Interviewer: The target is a DUF1659 domain-containing protein from Enterococcus.

Target sequence: MKKFISNQISFLIESDNPEKPISYTLNNAVDEVDVAQAQQFAQALVSLAPKGHALVSVIETKQSELIANA

Starting nanobody, numbered sequentially: QVQLQESGGGLVQPGGSLTLSCAASGYTDSIKRMGWFRQAPGKENEGVAAIEIRSGTPTYADSVKGRFTISRDNAKDTVYLRMNSLKPEDTAIYYCASWTPTGRPYSYEIYWGQGTQVTVSS

This is the structural model for those sequences.
Amino acid sequence: MKKFISNQISFLIESDNPEKPISYTLNNAVDEVDVAQAQQFAQALVSLAPKGHALVSVIETKQSELIANA
Amino acid sequence: QVQLQESGGGLVQPGGSLTLSCAASGYTDSIKRMGWFRQAPGKENEGVAAIEIRSGTPTYADSVKGRFTISRDNAKDTVYLRMNSLKPEDTAIYYCASWTPTGRPYSYEIYWGQGTQVTVSS
């Protein structure tokens, strides 16, 4: 079985300078993140970013412990 | 670690005004930006306004420009959202957020408050 430890959502945003993408991170995300909600929040972040910034990707980084079943 | 505490929500009539407050605590010296998001029931998250803590430069969503003003009091680590000419479509839970550098270039951690309810209804 897998035992959830942690989850983190990172939003990668392209800036005016494509050599300097910006990463925004939410720590302590729940185990099962709704993809549509994550994408909608990413667009909310972009709406408050400087003009010309655009969403590149939304990345989940999850850690789980792998435990042998009894 | 940054903790955010919103206050100032409530019930107002259309055309009314409210001022929301967000007090930051913890590692506040490194906060680059603070702002407000909102979410109405059954609707998507929407950015409302943000302010650069050092320069004081504000950013507003088009839906609130001319009606809302974001400001800061750096001595109190607090930002305010003054909301004028409120409309029923402004009804939402308003969440404070902060952008804090992680120590790596071009990398920020976002912190959220628990939200405060604003209801605009006749």

Designer: Every structure and outcome here is a model-based prediction, untested by experiment.

Interviewer: Binder Ala50 grazes target Leu48, Thr59 packs against it, and Glu109 hydrogen-bonds to target Asn27. Suppose Ala50Met, Thr59Phe and Glu109Tyr are introduced. What happens to binding?

Designer: It is predicted to weaken. Tyr109 rests on target Thr25 and Asn27, but its predecessor's hydrogen bond goes, as do those from binder Arg33 to target Leu48's backbone and binder Tyr106 to target Lys20. Those losses may explain it.

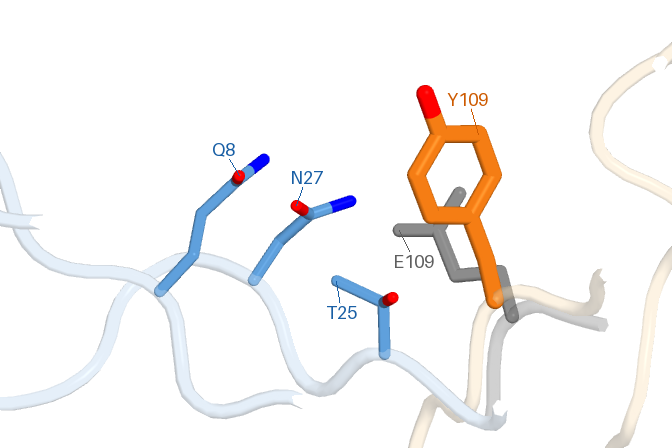
Glu109Tyr near target Thr25 and Asn27, with the old side chain gray, the new orange and target residues blue. Here and below, any dashes link polar atoms that lie close in one sampled model; only those that persist from model to model count as bonds in the text.

Interviewer: Binder Tyr106 also packs against target Lys20 and Ile22, and Ile110 against target Tyr24, Leu26 and Leu45. Could Thr59Leu, Tyr106Trp and Ile110Val boost affinity?

Designer: No, predicted binding falls. Leu59 keeps target Leu48, but Trp106 lacks the Lys20 hydrogen bond and the shorter Val110 misses Leu45, plausibly loosening the fit.

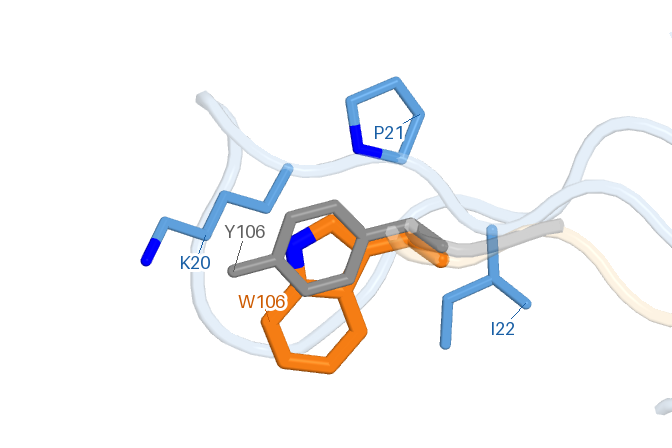
Tyr106Trp beside target Lys20 and Ile22.

Interviewer: Binder Ser107 brushes target Ser23, and Tyr108 lies against target Ile22 and Tyr24. Would Tyr106Met, Ser107Glu and Tyr108Arg be a gain or a loss?

Designer: A predicted loss. Binder positions 106 and 108 still pair with the target's strand through backbone hydrogen bonds to Ser23 and Thr25. However, Met106 drops the Lys20 bond and Arg108 leaves Ile22, suggesting that pairing needs side-chain support.

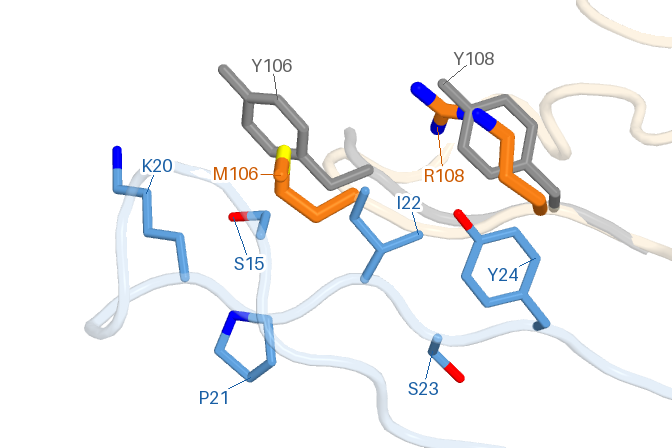
Tyr106Met and Tyr108Arg along target Lys20 to Tyr24.

Interviewer: Binder Ala50 and Ser107 make only glancing contact, while Ile110 sits among hydrophobic target residues. Is binding worse or better with Ala50Trp, Ser107Arg and Ile110Phe?

Designer: Much worse in the model, with no reliable complex. All three are bulkier, so crowding is possible.

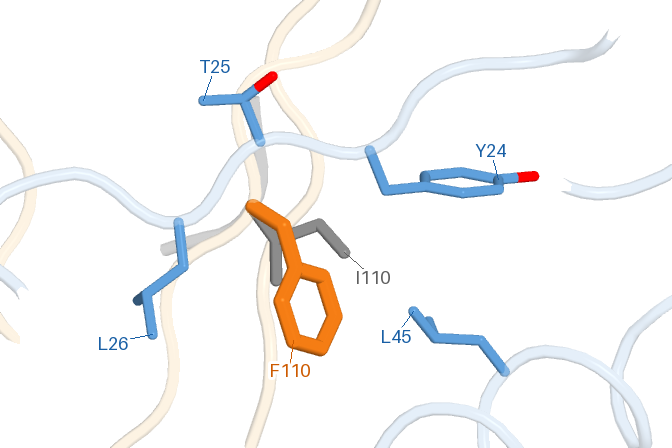
Ile110Phe near target Tyr24, Leu26 and Leu45.

Interviewer: Both binder tyrosines, 106 and 108, touch target Ile22. True or false: Tyr106Thr, Tyr108Ser and Ile110Val change binding very little.

Designer: False; predicted binding deteriorates. Thr106 finds a hydrogen bond to target Pro21's backbone, but Ser108 loses Ile22 and Val110 loses Leu26 and Leu45. Smaller side chains probably bury too little hydrophobic surface.

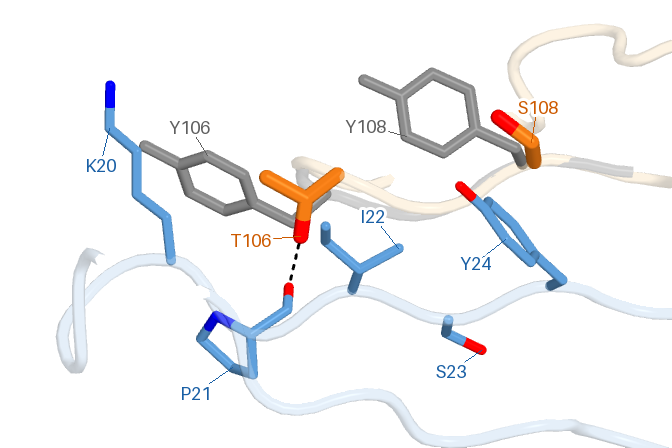
Tyr106Thr and Tyr108Ser along target Lys20 to Tyr24.

Interviewer: Binder Arg33 bonds to target Leu48's backbone, and those tyrosines line the target's strand. After Arg33Gln, Tyr106Phe and Tyr108Leu, does the binder attach better?

Designer: No, it is expected to attach far less well, and its placement becomes uncertain. Losing the tyrosine hydroxyls and arginine's reach may contribute.

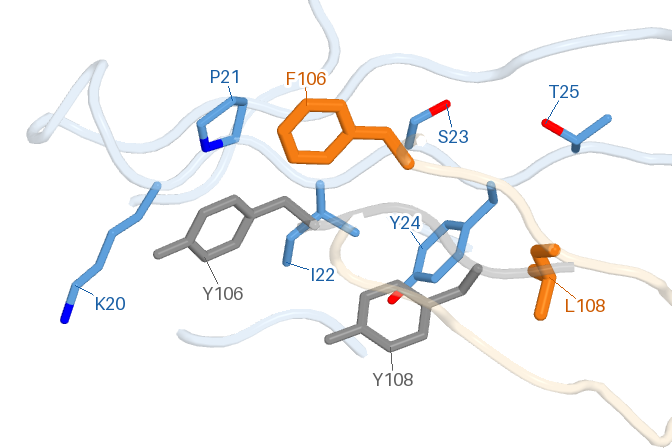
Tyr108Leu and Tyr106Phe along target Lys20 to Thr25.

Interviewer: Binder Thr59 touches target Leu48, Glu109 bonds to target Asn27, and Ile110 pairs with target Thr25's backbone. Suppose we introduce Thr59Ala, Glu109Met and Ile110Pro?

Designer: Predicted binding drops sharply, leaving no dependable structure. Proline has no backbone NH and could disrupt the strand pairing.

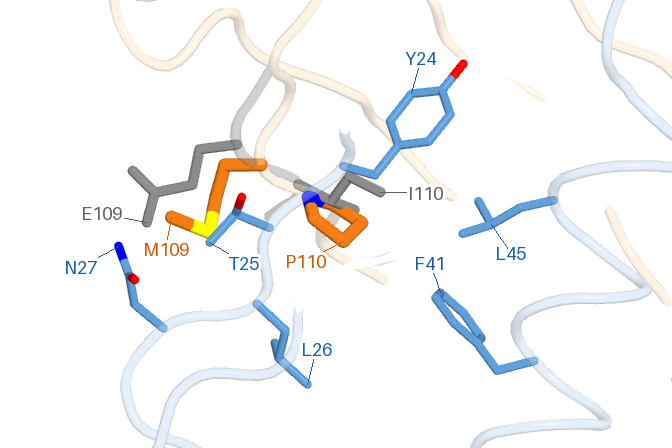
Ile110Pro and Glu109Met near target Tyr24 to Asn27.

Interviewer: Binder Arg33 and Ala50 meet target Leu48, while Trp99 packs against target Tyr24 and Leu45. Could Arg33Lys, Ala50Met and Trp99Phe boost affinity?

Designer: Yes, predicted binding improves, and this mutant becomes the parent sequence. Lys33 hydrogen-bonds to target Tyr24 instead, Met50 packs against Leu48, and Phe99 keeps both partners. Binder Ile110 trades target Leu45 for Phe11, Thr25 and Phe41, although binder Tyr106 loses its Lys20 bond. Better hydrophobic fit is plausible, but no substitution can take sole credit.

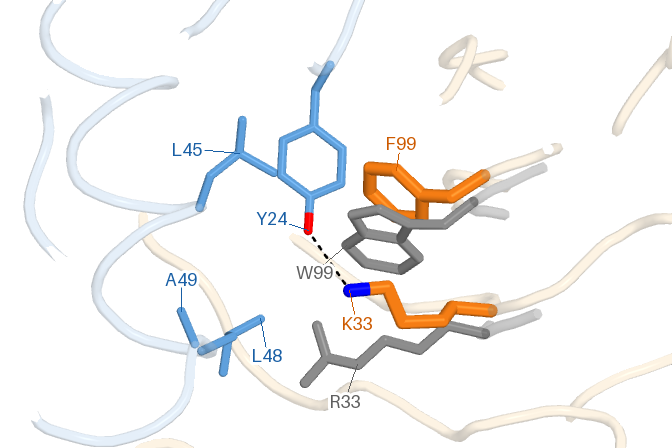
Trp99Phe and Arg33Lys near target Tyr24, Leu45 and Leu48.

Interviewer: Binder Met50 now touches target Leu48, Tyr106 target Lys20, and Tyr108 target Ile22 and Tyr24. Would Met50Tyr, Tyr106Arg and Tyr108Val be a gain or a loss?

Designer: A large predicted loss. Val108 misses Ile22, and Arg106 puts positive charge beside Lys20. Binder Lys33 and Thr59 also lose their target partners, perhaps displaced by Tyr50's ring.

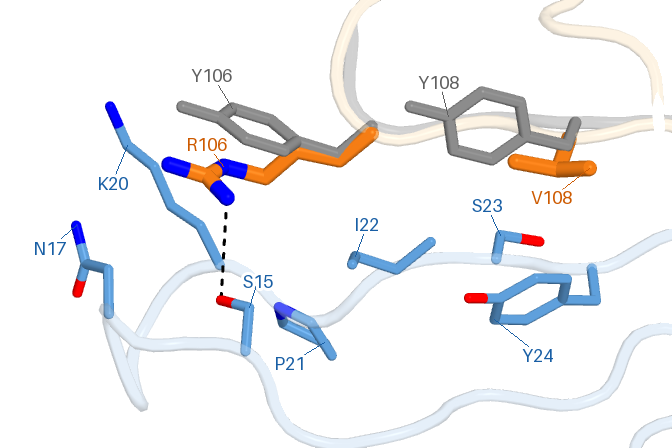
Tyr106Arg and Tyr108Val along target Lys20 to Tyr24.

Interviewer: Binder Met50, Tyr106 and Glu109 contact target Leu48, Lys20 and Asn27, respectively. Is binding worse or better with Met50Ile, Tyr106Trp and Glu109Tyr?

Designer: Predicted to be worse. Trp106 adds target Ile22 and Tyr109 swaps a hydrogen bond for packing, but binder Lys33 and Thr59 again disengage. Branched Ile50 may fit less well than flexible methionine.

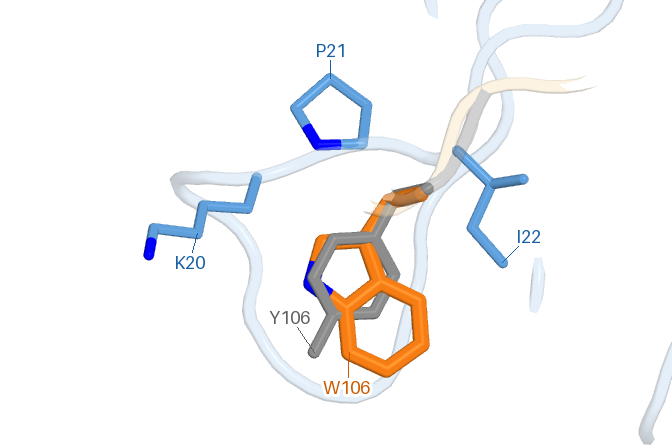
Tyr106Trp beside target Lys20 and Ile22.

Interviewer: Binder Tyr106 and Ser107 lie by target Lys20 and Ser23, and Ile110 nestles against target Phe11, Leu26 and Phe41. True or false: Tyr106Phe, Ser107Asp and Ile110Tyr change binding very little.

Designer: False; predicted binding deteriorates badly. Asp107 gains a hydrogen bond to Ser23 and Tyr110 keeps isoleucine's partners, so the contacts don't explain it.

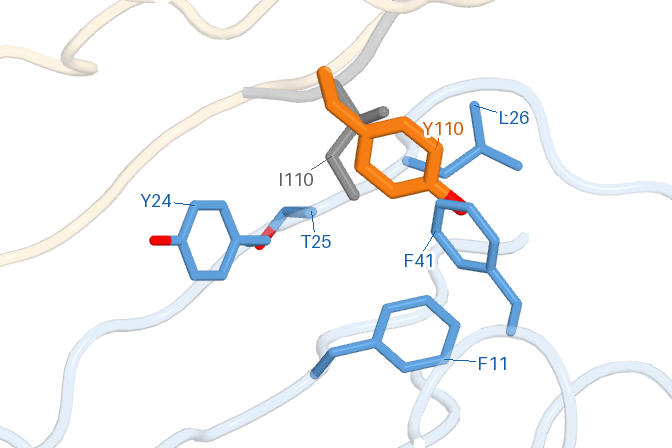
Ile110Tyr among target Phe11, Tyr24, Leu26 and Phe41.

Interviewer: Binder Phe99 packs against target Tyr24 and Leu45. After Phe99Ser, with Tyr106Asn and Ser107Gly along the strand, does the binder attach better?

Designer: No, less well in the model. Asn106 bonds to target Lys20's backbone, but Ser99 only skims Tyr24, and binder Lys33 loses its bond there. Removing the ring probably leaves a gap.

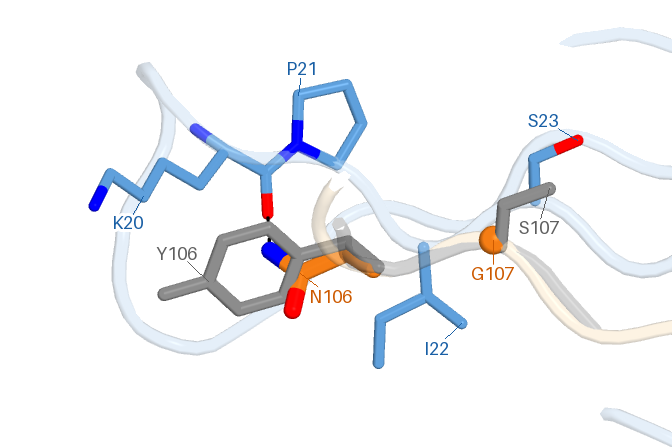
Tyr106Asn and Ser107Gly along target Lys20 to Ser23.

Interviewer: Binder Phe99 meets target Tyr24, Tyr106 target Lys20, and Glu109 target Asn27. Suppose we introduce Phe99Trp, Tyr106Phe and Glu109Lys?

Designer: Binding is expected to weaken greatly, with no trustworthy arrangement. Tryptophan is tolerated in the starting design, so the new combination or the charge reversal may be responsible.

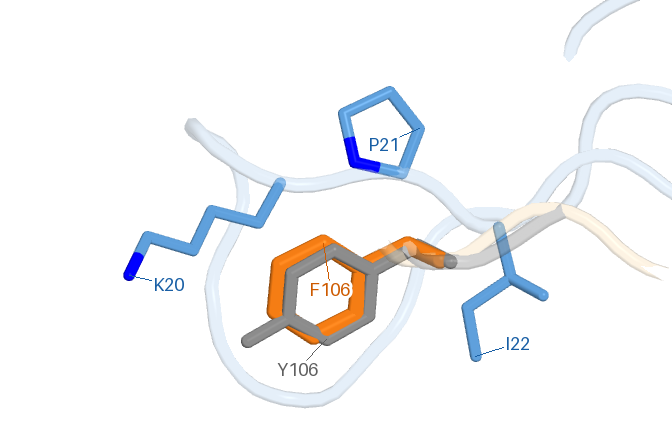
Tyr106Phe beside target Lys20 and Ile22.

Interviewer: Binder Thr59 and Phe99 touch target Leu48 and Leu45, and Ser107 brushes target Ser23. Could Thr59Ser, Phe99Tyr and Ser107Val boost affinity?

Designer: No, predicted binding falls steeply, and no convincing complex emerges. Tyr99's hydroxyl might suit its hydrophobic surroundings poorly, but that is speculation.

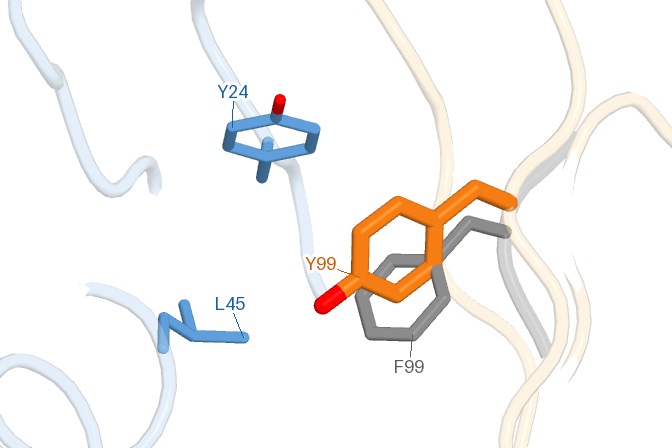
Phe99Tyr near target Tyr24 and Leu45.

Interviewer: Binder Phe99, Tyr106 and Tyr108 present rings to target Leu45, Lys20 and Ile22. Would Phe99Leu, Tyr106His and Tyr108Trp be a gain or a loss?

Designer: A large predicted loss. Leu99 misses Leu45, Trp108 misses Ile22, and binder Lys33 and Thr59 lose contact. A new hydrogen bond from binder Gly47's backbone to target Ser47 apparently cannot compensate.

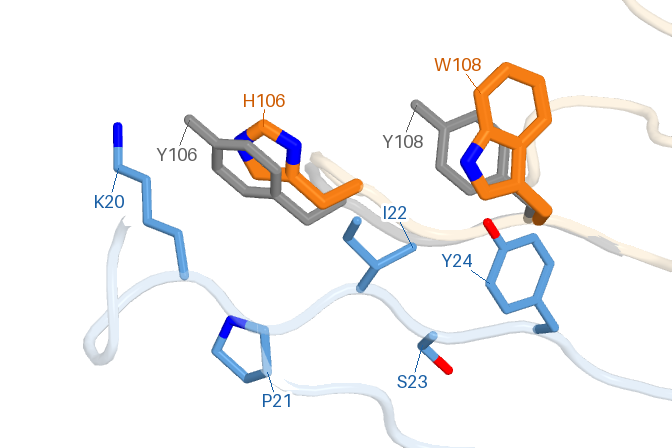
Tyr108Trp and Tyr106His along target Lys20 to Tyr24.

Interviewer: Binder Thr59 touches target Leu48, Pro101 has no steady partner, and Glu109 bonds to target Asn27. Is binding worse or better with Thr59Phe, Pro101Asp and Glu109Tyr?

Designer: Better, by prediction, so all three carry forward. Phe59 spreads across target Leu48, Ala49 and Pro50, and Tyr109 rests on target Thr25 and Asn27, probably burying more surface. Asp101 makes no steady contact. Phe59 and Tyr109 also appear in the weaker first mutant, so their value may depend on binder Lys33, Phe99 or Asp101.

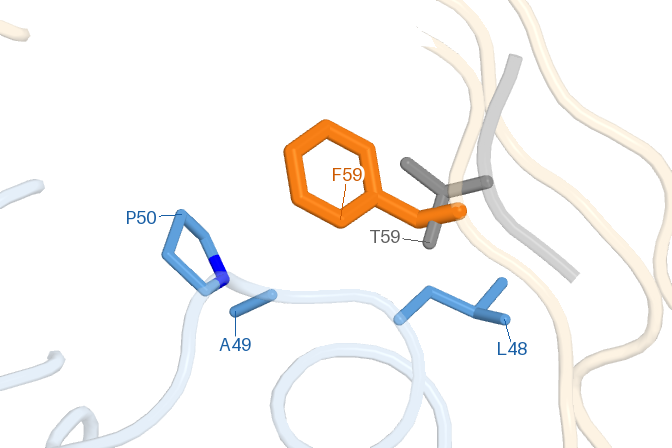
Thr59Phe beside target Leu48, Ala49 and Pro50.

Interviewer: Which design comes out best overall?

Designer: That mutant, whose interface is predicted with moderate confidence. It carries Arg33Lys, Ala50Met, Thr59Phe, Trp99Phe, Pro101Asp and Glu109Tyr.

Final sequence: QVQLQESGGGLVQPGGSLTLSCAASGYTDSIKKMGWFRQAPGKENEGVAMIEIRSGTPFYADSVKGRFTISRDNAKDTVYLRMNSLKPEDTAIYYCASFTDTGRPYSYYIYWGQGTQVTVSS

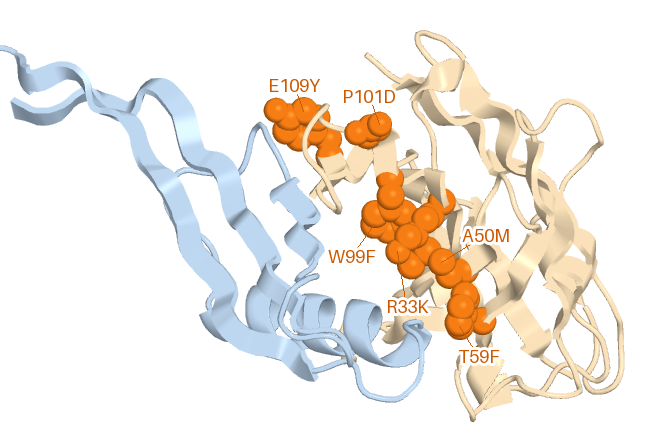
The final complex, with the target pale blue, the binder pale orange and changed side chains as orange spheres.

Interviewer: What does this target want from a binder?

Designer: The predictions favor a CDR3 whose positions 106, 108 and 110 pair with the target's backbone at Ser23 and Thr25. They favor tyrosines at 106 and 108 to cover target Lys20, Ile22 and Tyr24, and isoleucine at 110 to fit among target Phe11, Leu26 and Phe41.

Around the target's helix, they favor hydrophobic cover from binder Phe37, Met50, Phe59, Phe99 and Trp112. In that setting, binder Lys33 supplies a hydrogen bond to target Tyr24, and Tyr109 adds packing.

They disfavor replacing binder Tyr106 or Tyr108, putting valine, proline or an aromatic at 110, and placing large rings at 50 or small or hydroxyl-bearing side chains at 99. Because the substitutions always come in groups, each preference remains an inference.